The starting design is an antibody Fv that lies across a largely helical surface of a 14-3-3 domain-containing protein. Nothing here comes from an assay: structures and effects on binding are all computed.

Target sequence: MKGDYHRYLAEFQHTDDRKKSSNDALEAYKSAQTIASQELPPTHPIRLGLALNFSVFYYEIMSSPDRACHLAKQAFDDAIAELDTLSEESYKDSTLIMQLLRDNLTLWTSDQDENPSGTGEDPQVEDL

Starting design: VH: QVQLQQPGTDLVKPGASVKLSCKASGYTFLIDDIHWVKQRPGQGLEWIGNIDYEDGDINQNEKFKNKATLTVDKSSSTAYMHLSSLTSEDSAVYYCAISWLKAKYWGQGTTLTVSS VL: DIVMTQSQKFMSTSVGDRVSVTCKASQNVGLKLAWYQQKPGQSPKALIYSAFFRDSGVPDRFTGSGSGTDFTLTISDVQSEDLTEYFCEQDRVSPYTFGGGTKLEIK

Predicted structure:
Amino acid sequence: MKGDYHRYLAEFQHTDDRKKSSNDALEAYKSAQTIASQELPPTHPIRLGLALNFSVFYYEIMSSPDRACHLAKQAFDDAIAELDTLSEESYKDSTLIMQLLRDNLTLWTSDQDENPSGTGEDPQVEDL
Amino acid sequence: QVQLQQPGTDLVKPGASVKLSCKASGYTFLIDDIHWVKQRPGQGLEWIGNIDYEDGDINQNEKFKNKATLTVDKSSSTAYMHLSSLTSEDSAVYYCAISWLKAKYWGQGTTLTVSS
Amino acid sequence: DIVMTQSQKFMSTSVGDRVSVTCKASQNVGLKLAWYQQKPGQSPKALIYSAFFRDSGVPDRFTGSGSGTDFTLTISDVQSEDLTEYFCEQDRVSPYTFGGGTKLEIK
Repeated sequence: MKGDYHRYLAEFQHTDDRKKSSNDALEAYKSAQTIASQELPPTHPIRLGLALNFSVFYYEIMSSPDRACHLAKQAFDDAIAELDTLSEESYKDSTLIMQLLRDNLTLWTSDQDENPSGTGEDPQVEDL
Repeated sequence: QVQLQQPGTDLVKPGASVKLSCKASGYTFLIDDIHWVKQRPGQGLEWIGNIDYEDGDINQNEKFKNKATLTVDKSSSTAYMHLSSLTSEDSAVYYCAISWLKAKYWGQGTTLTVSS
Repeated sequence: DIVMTQSQKFMSTSVGDRVSVTCKASQNVGLKLAWYQQKPGQSPKALIYSAFFRDSGVPDRFTGSGSGTDFTLTISDVQSEDLTEYFCEQDRVSPYTFGGGTKLEIK
């Protein structure tokens, strides 16, 4: 949530402002990730949604596809390992976000074979 | 996606050994496990074992513990299965498959023929 | 070893039909059940992982369901390319084991 706002601002600001906003967003994401990991099971839609948006932040804003892929994969694998923690109340949202993580990973790992350009906006990248 | 390349065929004599290869290409640093599966005509699919791509940990079907040895060479992104003391019962198609996001993606298989 | 039983070796169907392929585990495997498609002369292709998740690129006419010991792969609006063989696999308990397969044939 908080990290989404800072990511949005970084995309539309000047270079110096972008660097400052990117650092603020990075620290907000790291803080949120720590809290989510302590308070929520890996299948919780808030934790999964945070991982999705944090991975997109790495990919699009920080130009770090390797970090984006590792984070998204870790979130997906952790959720799969604890599928029995899915609640009836949230399982539809959780499984949707897991599919979005998988879709982004599929997209991000195919870029090397077809187009070396992994920078800038990609209208196919999924976030919330 | 990771792609897997296996030699199409191999011919060996009874009593010999063979080392089957499975070369991975693409985003290999995201591979979880590499699995080996045997398929004989009319006998279905039989899991031989898997090896963790990163640390080499092996989980293997006890049926194959004296037949198959699994290794990974990360520098060449190649998994190997060594089959020893070959008999006609070892004639089969041998698949490697990677685990990626809990799904398995299969190589094309190597057809091993054990014949005098 | 956990025995995976696909009780029907062959099933007849028609294009446009809905068909269900069943798989029964001899012990509880939870959700650790995958479905594969194998065409003649080809390697298996992943369809379903963890009982109900479709692999990327798999058409939504393929649906996995069940848990524990009883699992179903349902194909709605069967297409001619779907008339081939299907295997289940459990990956909860080593050694991982496959069903004997079910071949869908034209009616």

Numbering is sequential along each chain. Binder residues are marked heavy or light, and unmarked residues belong to the target.

At the centre, heavy L101 of CDR-H3 and light Y49 rest against the target's F76 and R102, while light D55 forms a salt bridge with R102. To one side, light F53 covers L83, T95 and M98. To the other, CDR-H1 runs past H70, K73 and T109. Each mutant is made from, and compared with, the best design so far, called the parent.

## Mutant 1: heavy D32H

The heavy D32H variant shows poorer predicted binding. In the parent, this CDR-H1 aspartate forms a salt bridge with K73 but lies near the like-charged D77. Histidine cannot be placed reliably, so the explanation is tentative: losing the attraction may cost more than relieving the repulsion saves.

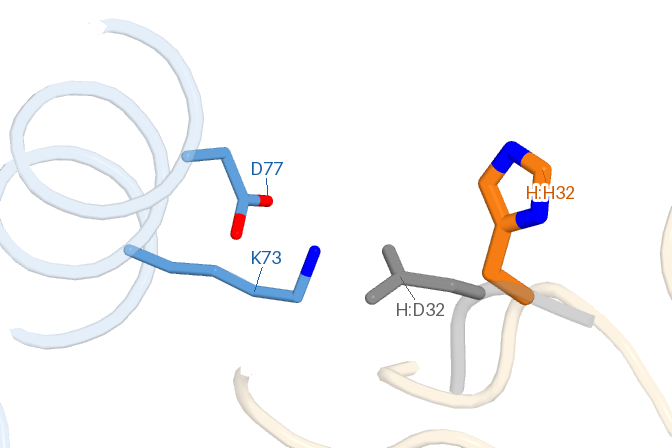
Heavy D32H beside target K73 and D77, with the old side chain gray, the new one orange and target residues blue. Here and below, any dashes link polar atoms that lie close in one sampled model; some don't hold up in repeat predictions, and the text doesn't count them.

## Mutant 2: heavy L101I

With heavy L101I in place, modelled binding falls. Like leucine, isoleucine contacts F76, R102 and L105 and hydrogen bonds to R102 through its backbone, and heavy K102 even gains contact with F76. The contacts do not explain the loss, though branching close to the backbone may fit this site less comfortably.

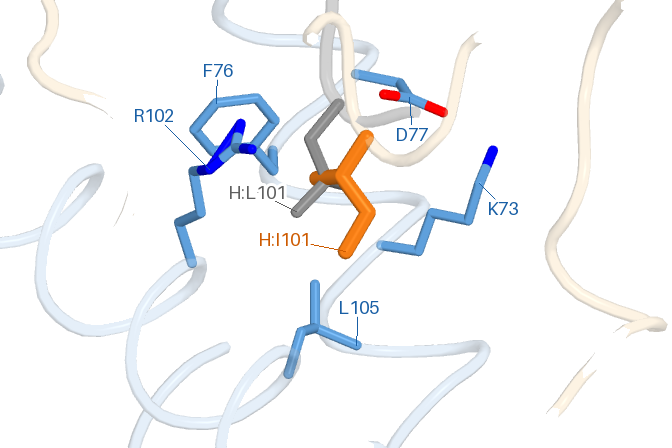
Heavy L101I among target K73, F76, D77, R102 and L105.

## Mutant 3: heavy K102A

Heavy K102A is predicted to render the binder more potent at binding the target. This CDR-H3 lysine leans on I80, and alanine keeps that contact. A methyl group seems to be enough here, and probably avoids the cost of holding a charge beside a hydrophobic side chain. This mutant becomes the parent.

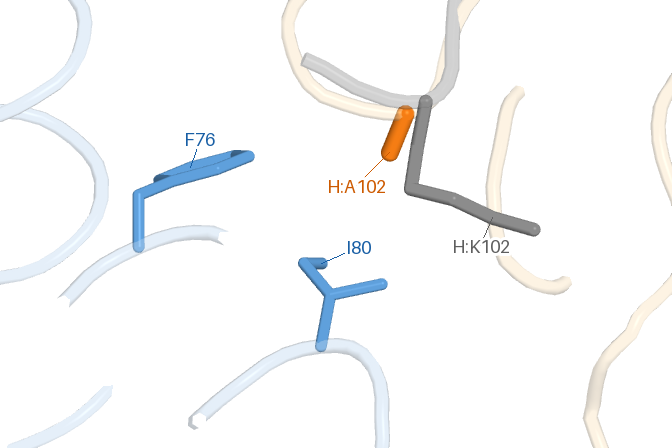
Heavy K102A beside target F76 and I80.

## Mutant 4: heavy L30F, light F52I

Here heavy L30F and light F52I are examined together. Predicted binding is enhanced. At heavy 30, leucine touches C69 and K73, and phenylalanine extends that reach to L105 and T109. Light 52 contacts Y91 before and after. The ring's broader packing is a plausible source of the gain, but neither substitution is tested alone. Both carry forward.

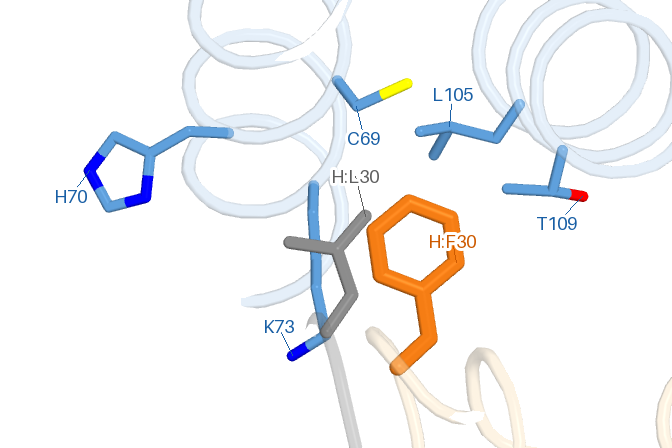
Heavy L30F among target C69, H70, K73, L105 and T109.

## Mutant 5: heavy L101F, heavy Y105R

Applied to this binder, heavy L101F with heavy Y105R is predicted to be strongly detrimental to binding. Phenylalanine at heavy 101 retains R102 and L105 but exchanges F76 for K73. At heavy 105, a tyrosine that hydrogen bonds to R102 gives way to a positive charge beside that arginine. Repulsion and poorer hydrophobic packing could both contribute.

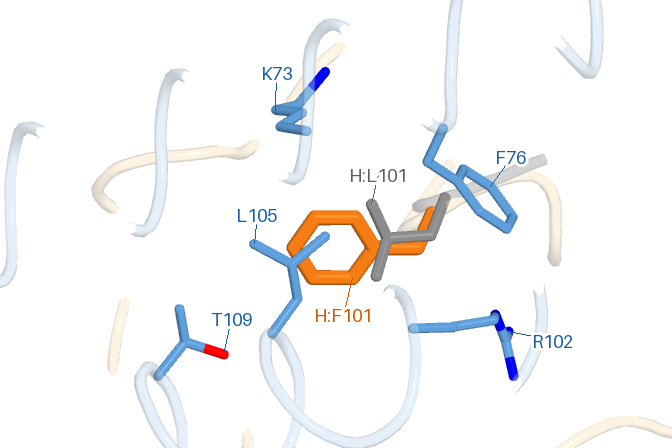
Heavy L101F among target K73, F76, R102, L105 and T109.

## Mutant 6: heavy Y27G, heavy F29Y

Applied to the parent, heavy Y27G with heavy F29Y is roughly binding-neutral in the prediction. Glycine gives up the packing of heavy Y27 on T109 and Q112, along with its hydrogen bond to Q112. Heavy 29, which only grazes H70 as phenylalanine, takes over that packing as tyrosine. One ring appears to compensate for the other, and the parent is retained.

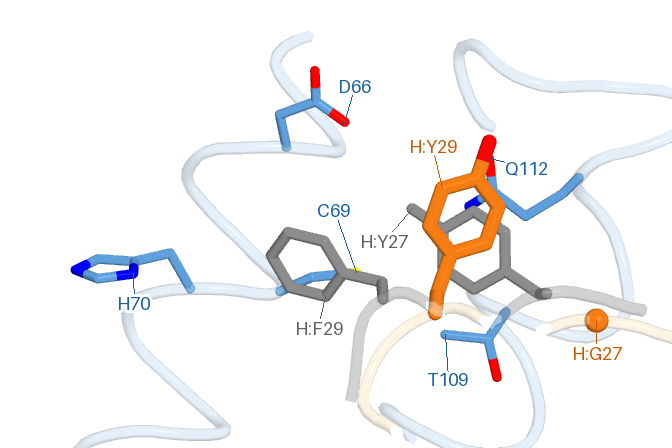
Heavy Y27G and heavy F29Y near target D66, C69, H70, T109 and Q112.

## Mutant 7: heavy F29Y, heavy L101I

The variant with heavy F29Y and heavy L101I shows poorer computed binding. With heavy Y27 present, the new tyrosine finds no lasting contact. Isoleucine again preserves the leucine's contacts, but neighbouring heavy A102 loses I80. Since heavy L101I is unfavorable alone in an earlier parent, it probably accounts for some of this decline.

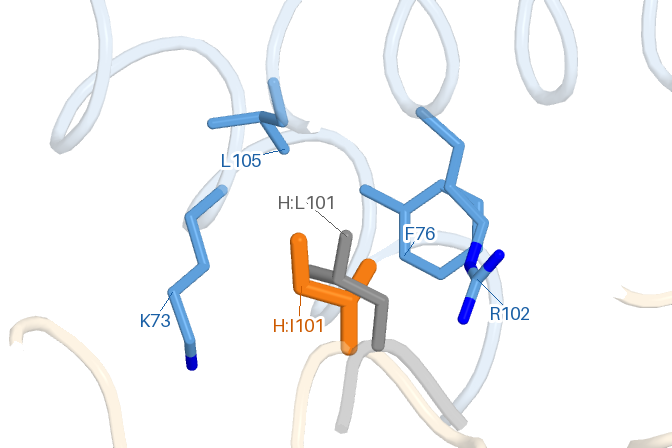
Heavy L101I beside target K73, F76, R102 and L105.

## Mutant 8: light L31S, light S50Y

With light L31S and light S50Y in place, predicted binding falls. Serine at light 31 loses the leucine's contact with L83. At light 50, where serine only brushes I80 and L83, tyrosine packs against both and hydrogen bonds to the I80 backbone. Heavy W100 gains L105, while heavy A102 loses F76. The lost packing may outweigh the additions, or the tyrosine may crowd CDR-H3.

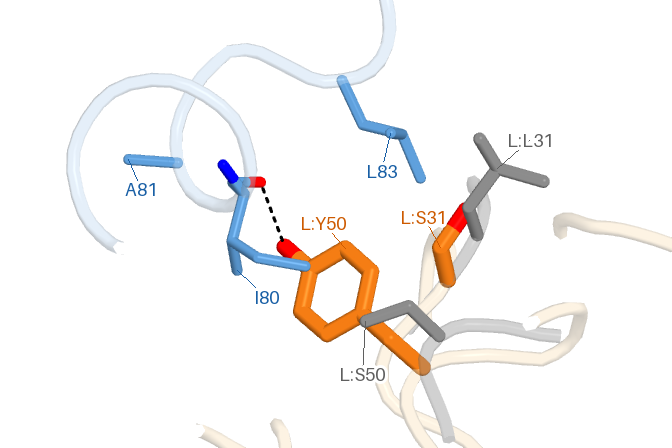
Light S50Y and light L31S near target I80, A81 and L83.

## Mutant 9: heavy L101S, heavy A103R

Heavy L101S and heavy A103R are expected to render the binder far less potent at binding the target. Serine keeps F76 and hydrogen bonds to D77, but lets go of R102 and L105. The new arginine presses against R102, which alanine hardly reaches. Heavy Y105 also loses its hydrogen bond to R102, and heavy A102 its contact with F76. As in mutant 5, like charges and weakened central packing are both plausible causes.

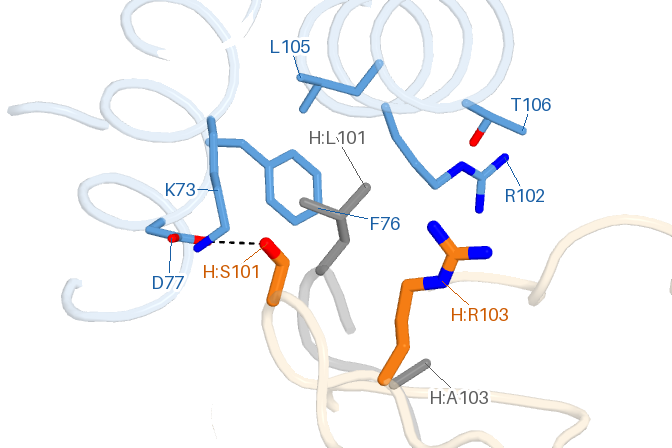
Heavy L101S and heavy A103R among target F76, D77, R102 and L105.

## Mutant 10: light V29I

Here light V29I is examined. Modelled binding is essentially unaffected. Neither side chain at this CDR-L1 position steadily engages the target, which fits the outcome. A hydrogen bond appears between light Y49 and Q99 without evident benefit, and the substitution is not kept.

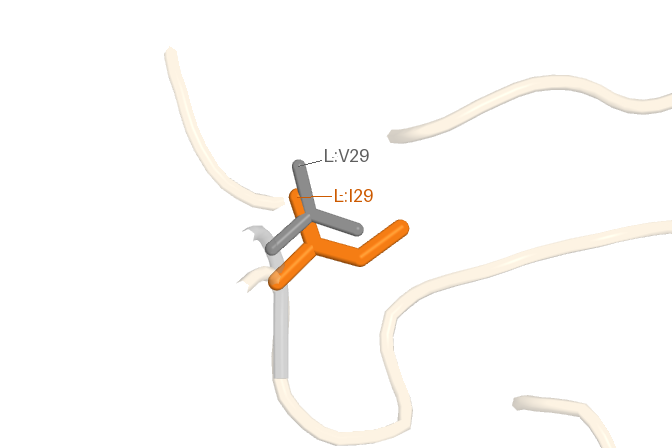
Light V29I, with no target residue close enough to be drawn.

## Mutant 11: light L31F, light S56T

In this binder, light L31F with light S56T is predicted to be beneficial for binding. Phenylalanine keeps the leucine's contact with L83 and adds D84, while threonine preserves the serine's hydrogen bond to R102. Elsewhere, heavy Y27 loses its hydrogen bond to Q112, and heavy D32 no longer sits close to D77. Wider packing and reduced repulsion may both help. The pair passes into the parent.

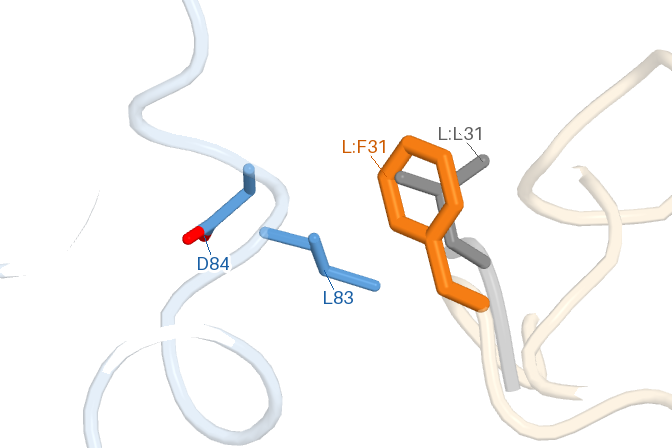
Light L31F beside target L83 and D84.

## Mutant 12: light F53I

Applied to the parent, light F53I strongly disfavors predicted binding. The CDR-L2 phenylalanine spans L83, T95 and M98, whereas isoleucine misses T95. The salt bridge from heavy D32 to K73 also disappears. So large an effect from one substitution suggests that this patch needs the breadth of a ring as well as hydrophobicity.

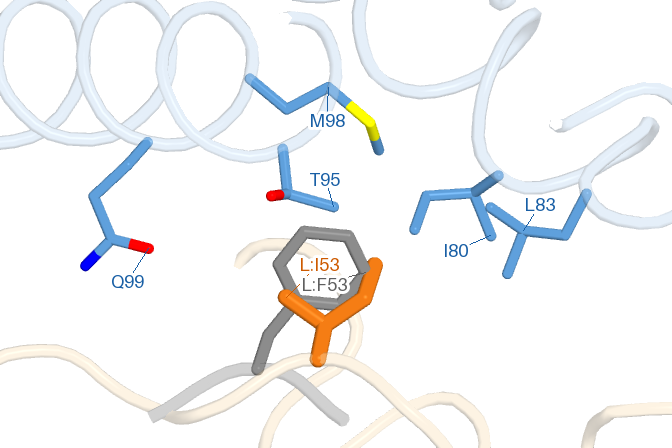
Light F53I among target I80, L83, T95, M98 and Q99.

## Mutant 13: light S50G, light D55F

The variant with light S50G and light D55F shows better predicted binding. Light 50 goes from skimming I80 and L83 to skimming only I80, and light 55 trades its salt bridge with R102 for a glancing contact. These local changes do not explain the gain, but the whole Fv shifts.

Heavy G26 and heavy T28 now form backbone-to-backbone hydrogen bonds with D111 and T109, respectively, and heavy V2 meets S110. Heavy F30 leaves K73 and L105, and heavy D32 loses its salt bridge. The new backbone pairing may more than repay these losses. Both substitutions carry forward, their separate roles unknown.

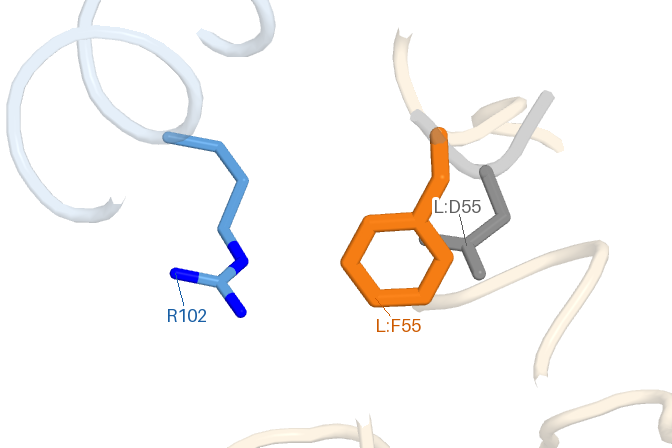
Light D55F beside target R102.

## Mutant 14: heavy I31L, light F31V

With heavy I31L and light F31V in place, computed binding falls. In the shifted parent, heavy I31 lies against C69, K73 and L105; leucine keeps K73 but exchanges the others for H70. Light F31 covers I80, L83 and D84, and valine falls short of D84. Light K32 gains I80, but backbone hydrogen bonds from heavy F30 to H70 and light R54 to Q99 are lost. A poorer fit on either chain could be responsible.

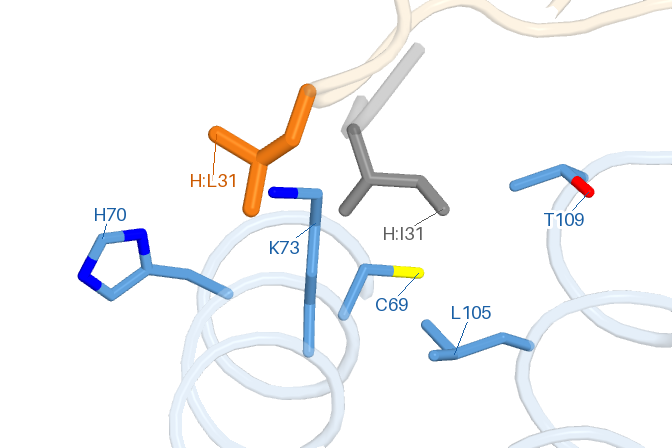
Heavy I31L among target C69, H70, K73, L105 and T109.

## Mutant 15: heavy F30E, light F31K

Heavy F30E and light F31K are predicted to render the binder far less potent at binding the target. Heavy F30 sits against P65, D66, C69 and T109, whereas glutamate holds no stable contact. Lysine at light 31 keeps only L83. The Fv moves, and although heavy L101 regains its backbone hydrogen bond to R102, heavy V2, heavy G26 and heavy Y27 lose their contacts. Charged side chains seem to be poor replacements for one or both rings.

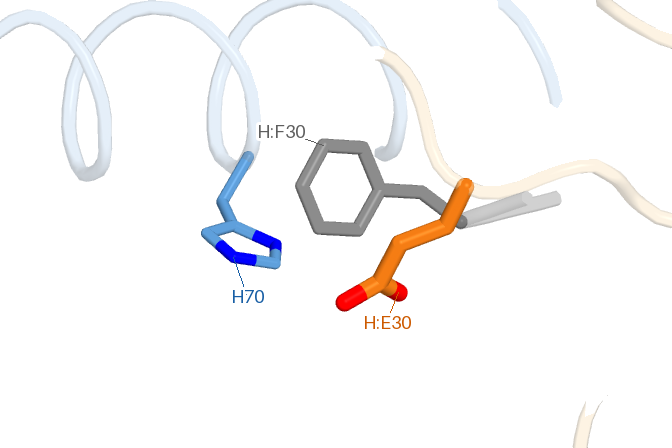
Heavy F30E near target H70, with the old binder laid onto the new pose.

## Mutant 16: heavy K104Q, light F31I

Here heavy K104Q and light F31I are examined. Predicted binding is greatly diminished. Heavy K104 rests on T106, while glutamine only brushes T106 and R102. Isoleucine at light 31 retains L83 but loses I80 and D84, and the backbone hydrogen bond from light R54 to Q99 goes too. This again fits a preference for a ring at light 31, although the lysine may also matter.

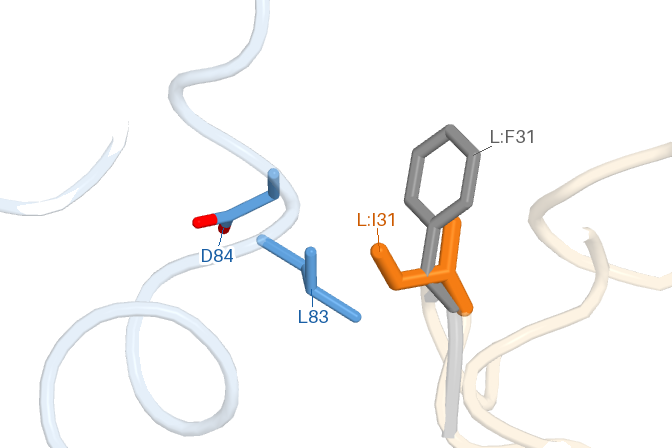
Light F31I near target L83 and D84, with the old binder laid onto the new pose.

## Mutant 17: heavy G26R, light I52G

Applied to this binder, heavy G26R with light I52G is predicted to be highly detrimental to binding. Arginine loses the glycine's backbone hydrogen bond to D111 and finds no steady partner. Light 52 stays marginal, grazing Y91 instead of L83 and T95. The pose changes: heavy L101 gains L105, but heavy V2 loses S110, heavy T28 its pairing with T109, and heavy F30 its contact with P65. Glycine at heavy 26 may permit the loop shape that backbone pairing needs, though the light substitution could share the cost.

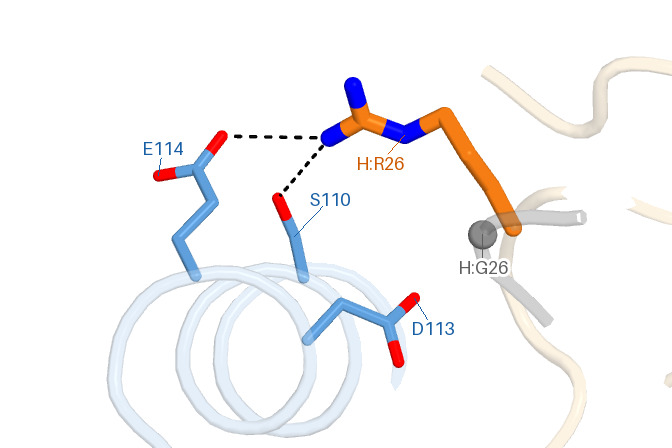
Heavy G26R near target S110, D113 and E114, with the old binder laid onto the new pose.

## What the target wants

The best design is mutant 13, with a confidently modelled interface and far better predicted binding than the start. It carries L30F and K102A on the heavy chain, and L31F, S50G, F52I, D55F and S56T on the light chain.

Final design: VH: QVQLQQPGTDLVKPGASVKLSCKASGYTFFIDDIHWVKQRPGQGLEWIGNIDYEDGDINQNEKFKNKATLTVDKSSSTAYMHLSSLTSEDSAVYYCAISWLAAKYWGQGTTLTVSS VL: DIVMTQSQKFMSTSVGDRVSVTCKASQNVGFKLAWYQQKPGQSPKALIYGAIFRFTGVPDRFTGSGSGTDFTLTISDVQSEDLTEYFCEQDRVSPYTFGGGTKLEIK

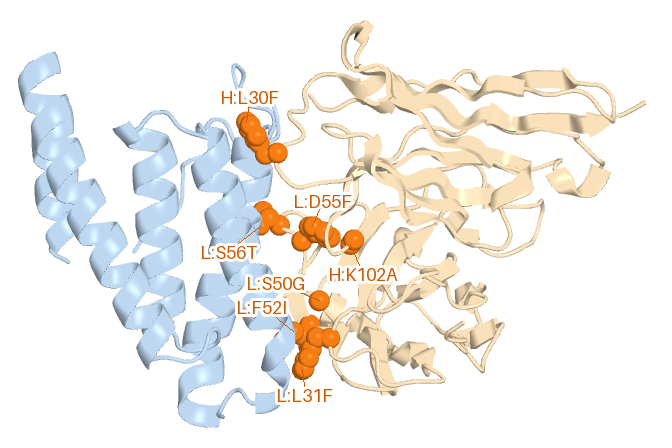
The final complex, with the target pale blue, the binder pale orange and side chains that differ from the start as orange spheres.

The predictions favor broad hydrophobic and aromatic coverage of the target's helices. On the light chain, that means phenylalanine at 31 over I80, L83 and D84, and at 53 over F76, L83, T95 and M98. On the heavy chain, it means phenylalanine at 30 and isoleucine at 31 around C69, leucine at 101 against F76, and a small, uncharged residue at 102. In the final pose, heavy W100 spans K73, F76, R102 and L105 and hydrogen bonds to D77, while light Y49 meets F76 and R102, though neither is tested by substitution.

Around this core, the favored design pairs the backbones of heavy G26 and heavy T28 with D111 and T109, rests heavy K104 on T106, and hydrogen bonds light R54 to Q99 and light T56 to D103. The starting salt bridges appear dispensable in this pose.

The predictions argue against isoleucine at heavy 101 or light 53, each tested alone. With less certainty, because the evidence comes from paired substitutions, they also argue against placing arginine beside the target's R102, replacing the rings at heavy 30 and light 31 with smaller or charged side chains, and putting a bulky residue at heavy 26.